The target is a BON domain protein from unclassified Ferrovum: MKTVNFFKRSLCLALLAALTACATQTPYTAEEETADQKIKDQILENYKHEKYTFLGHVDVTVYKGTAILGGLVFEPADKDVALRDARKVEGVKEISDQIQIESNAY

The starting binder is a nanobody, numbered sequentially along its chain: QVQLVESGGGLVQAGASLRLSCAASGSISSISIKFMGWYRQAPGKQRELVAAINTGEDETNYADSVKGRFTISRDRAKNMVYLQMNSLKPEDTAVYYCNFIYVLGGRWGRSWGQGTQVTVSS

Modelled complex:
């Protein structure tokens, strides 16, 4: 009986500490969202202006200055271009490369 | 399965003209073509882009070596791309490939043609 109550109290304190740690994560502000959208728009604009490589199949998400690049390309060199075009955008703090290189089995 | 077929290559003298064509074949009624490109590969060299159309705005791009001599165009209804090659030089000798990037059945795809030889003798 007493050990069950102590365990429940200890578990509650651990959960409160975990919730407190999660609650101390910085909120996503309107200023950050606006800055992230500007970064995303500029990355997509850089992709659109690539004369020699099509990058429309790359997915771009930006969160707190991290550019998460997903989707696919058909050649390893196309990934290099996509990464370069994202890296050169002002305000990009980090790039997460999640771009898949798709087989050309068509 | 989208298959591309090039035609219009051949052997010509320097200064002549050729017109390359590329057509998509197969069951493609719902295809949405996003990019049409002409590439070339000379012996011992890497494949290079010659000319391209981004179909969203019909924006054309050319390699510097062909600007003013080559013209890319397309037929939207027939899913065809053309390369008009004027004032041909021996340096233009290569196998020419067409390349389409598209959405079909909600999925991205890319197809290459088999290539057509262009040979320009001096």
């Amino acid at each position: 009986m007493k050990t069950v109550n102590f365990f429940k109290r200890s578990l509650c304190l651990a959960l409160l500490a975990a919730l407190t740690a999660c609650a101390t994560q910085t909120p996503y502000t309107a200023e950050e969202e606006t800055a992230d959208q500007k970064i995303k728009d500029q990355i997509l604009e850089n992709y659109k202006h690539e004369k020699y490589t099509f990058l429309g199949h790359v997915d771009v998400t930006v969160y707190k200055g991290t550019a998460i690049l997903g989707g696919l390309v058909f050649e390893p060199a196309d990934k290099d271009v996509a990464l370069r075009d994202a890296r050169k955008v002002e305000g990009v703090k980090e790039i997460s490369d999640q771009i898949q290189i798709e087989s050309n089995a068509y | 399965q989208v298959q591309l077929v090039e035609s219009g290559g051949g052997l010509v003298q320097a200064g002549a003209s050729l017109r390359l064509s590329c057509a998509a074949s197969g069951s493609i009624s719902s295809i949405s073509i996003k990019f049409m490109g002409w590439y070339r590969q000379a012996p011992g060299k890497q494949r290079e882009l010659v000319a391209a159309i981004n179909t969203g705005e019909d924006e054309t791009n050319y390699a510097d070596s062909v600007k003013g001599r080559f013209t890319i165009s397309r037929d939207r209804a027939k899913n065809m791309v053309y390369l008009q090659m004027n004032s041909l030089k021996p340096e233009d000798t290569a196998v020419y490939y067409c390349n389409f990037i598209y959405v079909l059945g909600g999925r991205w795809g890319r197809s290459w043609g088999q290539g057509t030889q262009v040979t320009v003798s001096s």

All structures and binding outcomes here are computed predictions, not assay measurements.

## Design 1: A52W/R107K

The binder's Ala52, in CDR2, has no steady target contact, and its Arg107, in CDR3, only grazes target Tyr106. With A52W/R107K, predicted binding is far tighter, and this design becomes the template for further substitutions.

The pose shifts. Binder Trp52 packs against target Phe54, while binder Lys107 lies along target Asn104, Ala105 and Tyr106, hydrogen bonding to the Asn104 backbone. Either substitution could contribute.

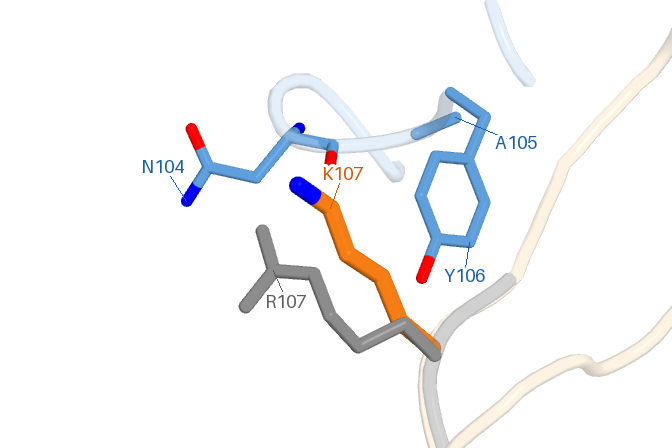
R107K near target Asn104, Ala105 and Tyr106, with the old binder laid onto the new pose (old side chain gray, new orange, target blue). Dashes in these pictures mark polar contacts in a single prediction; some don't hold up in repeat predictions, and the text doesn't count them.

## Design 2: K107M

K107M replaces the lysine lying along target Asn104, Ala105 and Tyr106 with an uncharged chain of similar length. The prediction is a step back from the template.

Methionine only brushes target Asn104, and binder Leu104 and Trp108 lose their backbone hydrogen bonds with target Tyr106. Lysine's amino group probably helps pin this stretch of CDR3.

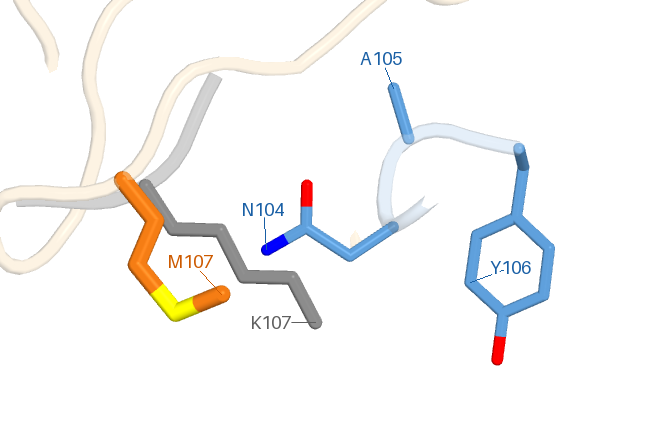
K107M beside target Asn104, Ala105 and Tyr106.

## Design 3: I101T

Binder Ile101, in CDR3, touches target Phe54, His57 and Phe74. Introducing I101T increases predicted affinity, and the substitution joins the template.

Threonine gives up Phe54, keeps the other two contacts and hydrogen bonds to His57. It is branched like isoleucine, but its hydroxyl likely suits the polar histidine ring better.

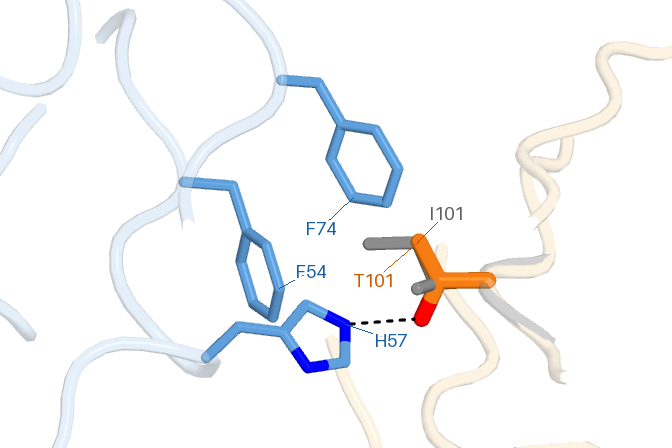
I101T with target Phe54, His57 and Phe74.

## Design 4: F35Q

In CDR1, binder Phe35 rests against target Phe54, Gly56 and His57. With F35Q in place, the nanobody is expected to bind less well.

Glutamine retains only the Phe54 contact. A flexible amide apparently cannot cover the patch as a flat ring does.

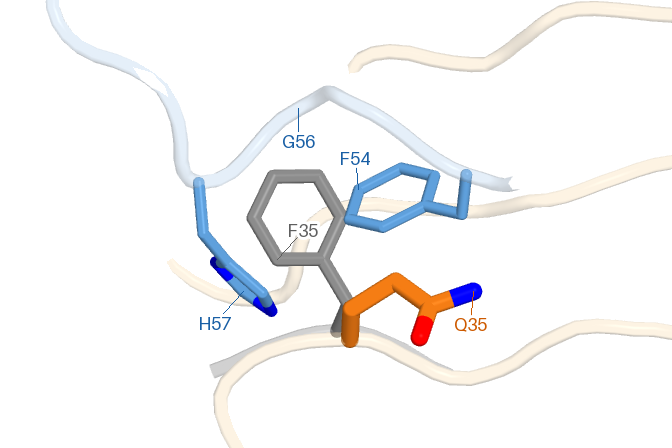
F35Q with target Phe54, Gly56 and His57.

## Design 5: K34I/F35Y

This pair changes binder Lys34, which touches target His57, and its CDR1 neighbor Phe35, which spans target Phe54, Gly56 and His57. Modelled affinity is severely compromised.

The isoleucine still meets His57, but the tyrosine reaches only Phe54, and binder Thr101 stops packing against His57. Looser coverage of that histidine may be responsible, though this design cannot separate the substitutions.

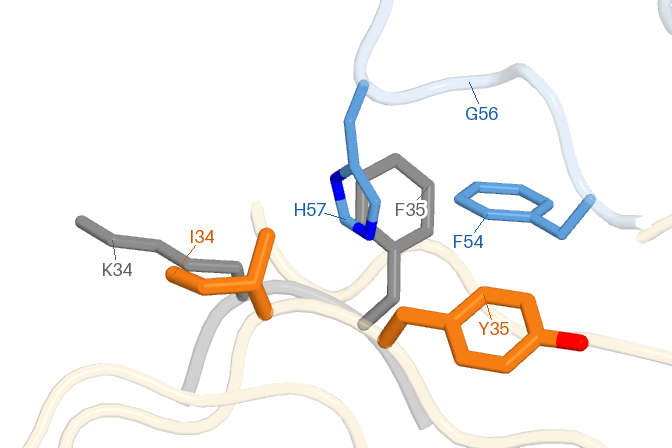
K34I/F35Y with target Phe54, Gly56 and His57.

## Design 6: K34S

K34S shortens the binder lysine that leans on target His57. The variant is expected to fall far short of the template.

Serine hardly reaches the histidine, and binder Phe35 loses target Gly56 and His57. The lysine seems to support its neighbor's packing as well as its own.

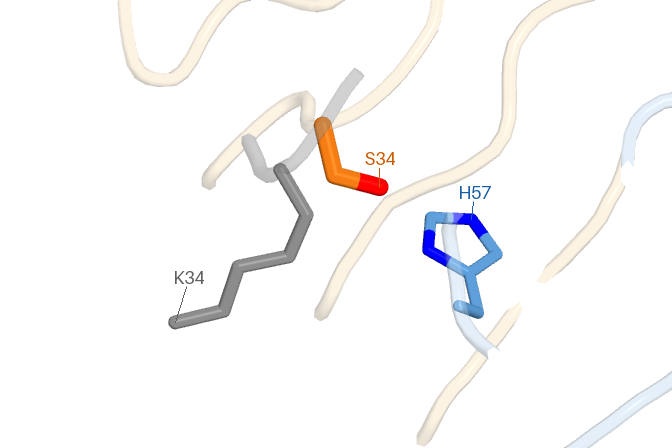
K34S beside target His57.

## Design 7: W52H/L104F

Binder Trp52 sits against target Phe54, while binder Leu104, in CDR3, meets target Tyr106 through packing and a backbone hydrogen bond. W52H/L104F is predicted to bind more loosely than the template.

Both new rings keep their packing partners, but the hydrogen bond disappears. That loss, histidine's smaller surface, or both could explain the drop.

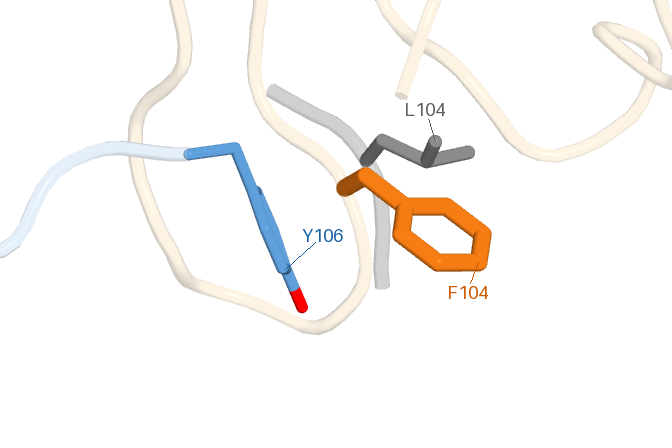
L104F beside target Tyr106.

## Design 8: L104M

L104M puts an unbranched hydrophobic chain where binder Leu104 meets target Tyr106. The prediction shows essentially no change, and the template keeps leucine.

Methionine preserves both the packing and the backbone hydrogen bond, suggesting some freedom in side-chain shape here.

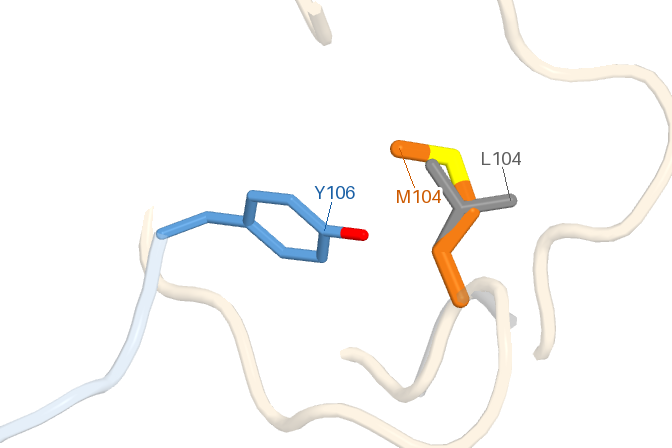
L104M beside target Tyr106.

## Design 9: F35Y

F35Y, now alone, adds a hydroxyl to the binder ring covering target Phe54, Gly56 and His57. It leaves computed affinity about the same, and the template keeps phenylalanine.

Tyrosine holds all three contacts and adds a hydrogen bond to the Gly56 backbone, without evident benefit. This points to K34I, alone or in combination, as the problem in design 5.

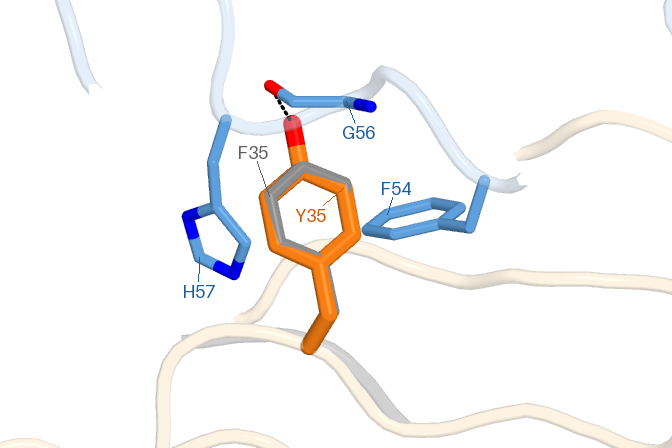
F35Y with target Phe54, Gly56 and His57.

## Design 10: F35I/W108F

Binder Trp108, in CDR3, contacts target His57, Leu72, Phe74 and Glu102 and pairs backbones with target Tyr106. Binder Phe35 covers target Phe54, Gly56 and His57. With F35I/W108F, the modelled nanobody binds worse.

The isoleucine keeps only Phe54. The new phenylalanine retains tryptophan's packing partners but loses the backbone bond, and binder Lys107 loses its bond to target Asn104. Either smaller side chain may loosen the fit.

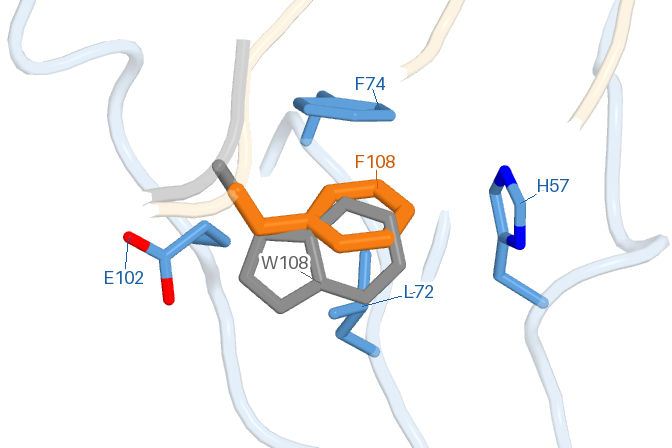
W108F with target His57, Leu72, Phe74 and Glu102.

## Design 11: R110W

Binder Arg110, in CDR3, lies against target Phe74 and forms a salt bridge with target Glu75. For R110W, predicted affinity is sharply reduced.

Tryptophan touches target Phe74, Glu102, Ser103, Asn104 and Tyr106, but the salt bridge is gone, as is binder Lys107's bond to target Asn104. Broader contact apparently cannot replace these polar interactions.

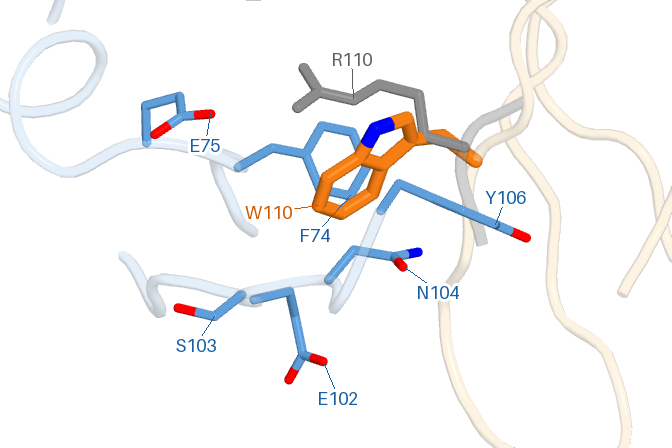
R110W with target Phe74, Glu75, Glu102, Ser103, Asn104 and Tyr106.

## Design 12: K34Q/G109L

Binder Lys34 touches target His57, while binder Gly109, in CDR3, skims target Phe74, Ala105 and Tyr106. Given K34Q/G109L, binding is expected to fall far below the template's.

Glutamine only grazes His57, and leucine makes little contact with target Phe74 and Asn104. Binder Leu104 and Lys107 lose their hydrogen bonds to the target, so both CDR1 and CDR3 may be disturbed.

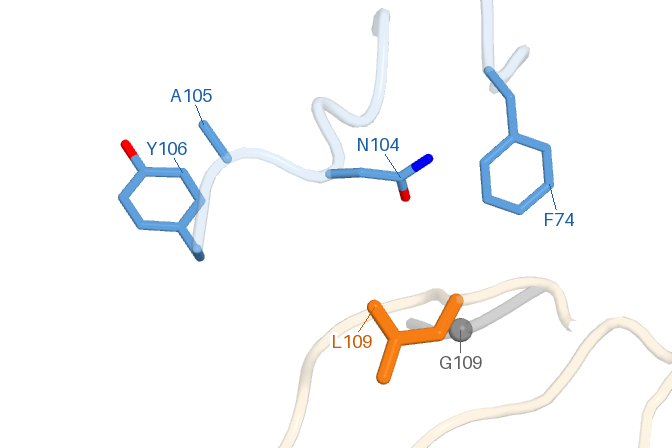
G109L with target Phe74, Asn104, Ala105 and Tyr106.

## Design 13: W52A

W52A restores the starting alanine where binder Trp52 packs against target Phe54. Predicted binding is far looser than the template's.

The variant cannot be placed reliably on the target, so its contacts are unknown. Still, the reversal isolates the tryptophan, which probably anchors the template's pose.

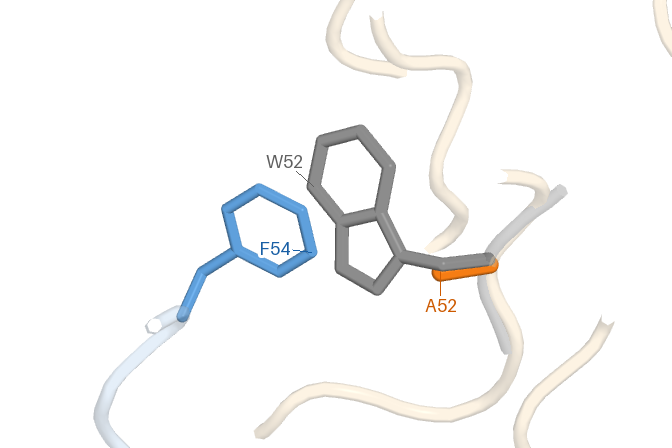
W52A near target Phe54, with the variant laid onto the earlier design's pose.

## Design 14: Y102S/W108M

In CDR3, binder Tyr102 brushes target Tyr106, and binder Trp108 packs against target His57, Leu72, Phe74 and Glu102. Y102S/W108M is a predicted regression from the template.

Serine gains a hydrogen bond to Tyr106, but methionine loses Glu102 and the backbone pairing with Tyr106. Binder Leu104 and Lys107 also lose their hydrogen bonds, and these losses plausibly outweigh the gain.

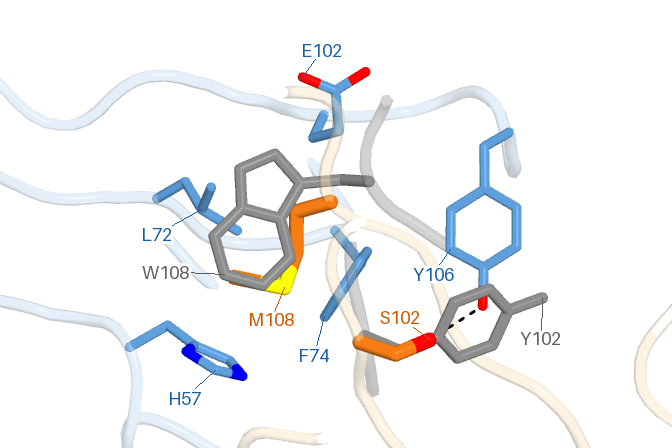
Y102S/W108M with target His57, Leu72, Phe74, Glu102 and Tyr106.

## Design 15: F35W/W52I

Binder Phe35 and Trp52 both touch target Phe54, with Phe35 extending to target Gly56 and His57. Introducing F35W/W52I greatly decreases computed affinity.

Both replacements keep those partners, so their direct contacts do not explain the drop. Nearby, binder Lys34 loses target His57, and the binder's framework Leu49 stops packing against target Lys51 and Phe54, hinting at a poorer overall fit.

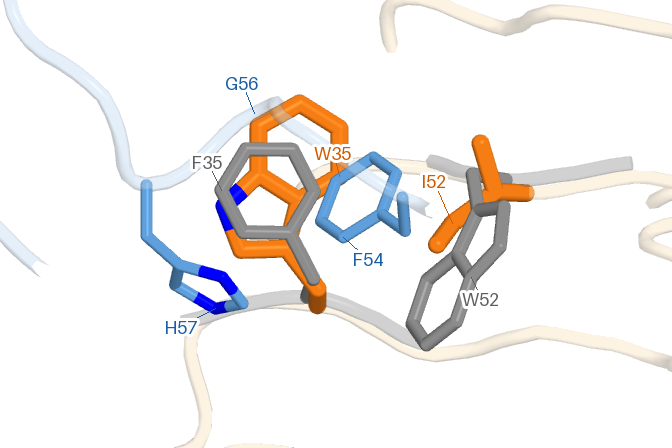
F35W/W52I with target Phe54, Gly56 and His57.

## Design 16: G109D

Binder Gly109 makes only glancing contact with target Phe74, Ala105 and Tyr106. With G109D in place, the nanobody is predicted to bind far worse.

Aspartate merely skims target Phe74 and Asn104, while binder Leu104 loses its hold on target Tyr106, as in design 12. The loop may need glycine's small size or backbone flexibility.

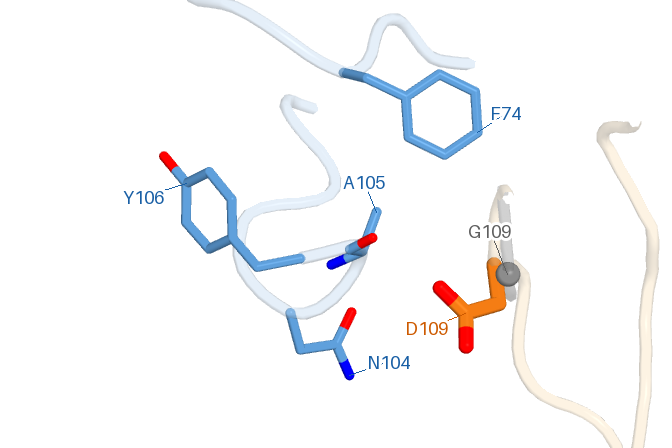
G109D with target Phe74, Asn104, Ala105 and Tyr106.

## Design 17: T101N

Binder Thr101 packs against target His57 and Phe74 and hydrogen bonds to the histidine. Given T101N, the variant is expected to fall short of the template.

Asparagine keeps these interactions, but binder Lys34 and Phe35 both lose target His57. A hydrogen bond alone seems insufficient, and threonine's compact shape probably accommodates its neighbors better.

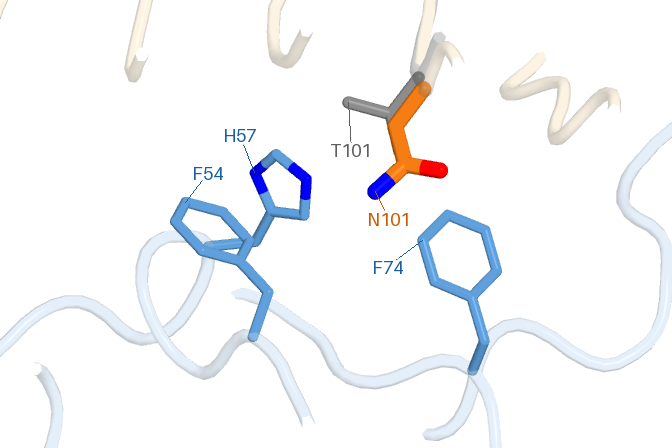
T101N with target Phe54, His57 and Phe74.

## What this target wants

The best is design 3, carrying A52W/I101T/R107K. It is predicted to bind far better than the start, with a confidently modelled interface.

Its sequence is: QVQLVESGGGLVQAGASLRLSCAASGSISSISIKFMGWYRQAPGKQRELVAWINTGEDETNYADSVKGRFTISRDRAKNMVYLQMNSLKPEDTAVYYCNFTYVLGGKWGRSWGQGTQVTVSS

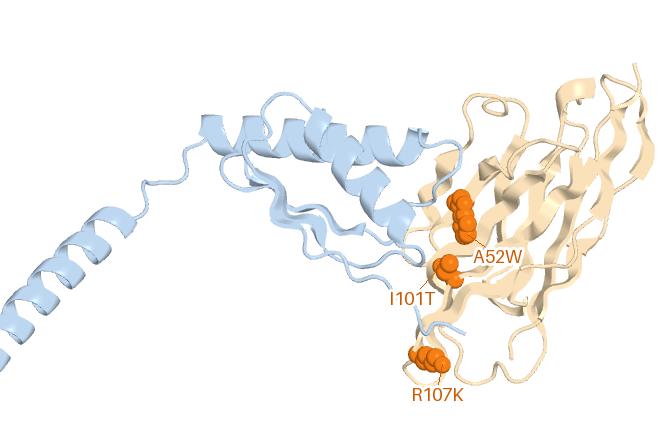
The final complex, with the target pale blue, the binder pale orange and side chains that differ from the start as orange spheres.

Around target Phe54 and His57, the predictions favor a binder with tryptophan at 52, phenylalanine or tyrosine at 35, lysine at 34 and a compact hydrogen-bonding threonine at 101.

Along the target's C-terminal end, they favor leucine or methionine at binder position 104, lysine at 107 and tryptophan at 108, all making hydrogen bonds that involve backbone atoms. They also favor keeping binder Gly109 and pairing binder Arg110 with target Glu75.

The predictions argue against stripping the rings from binder positions 35 and 52, replacing either lysine, adding a side chain at 109 or trading the salt bridge for bulk. A substitution can keep or add contacts of its own and still lower predicted affinity, often while its neighbors lose theirs.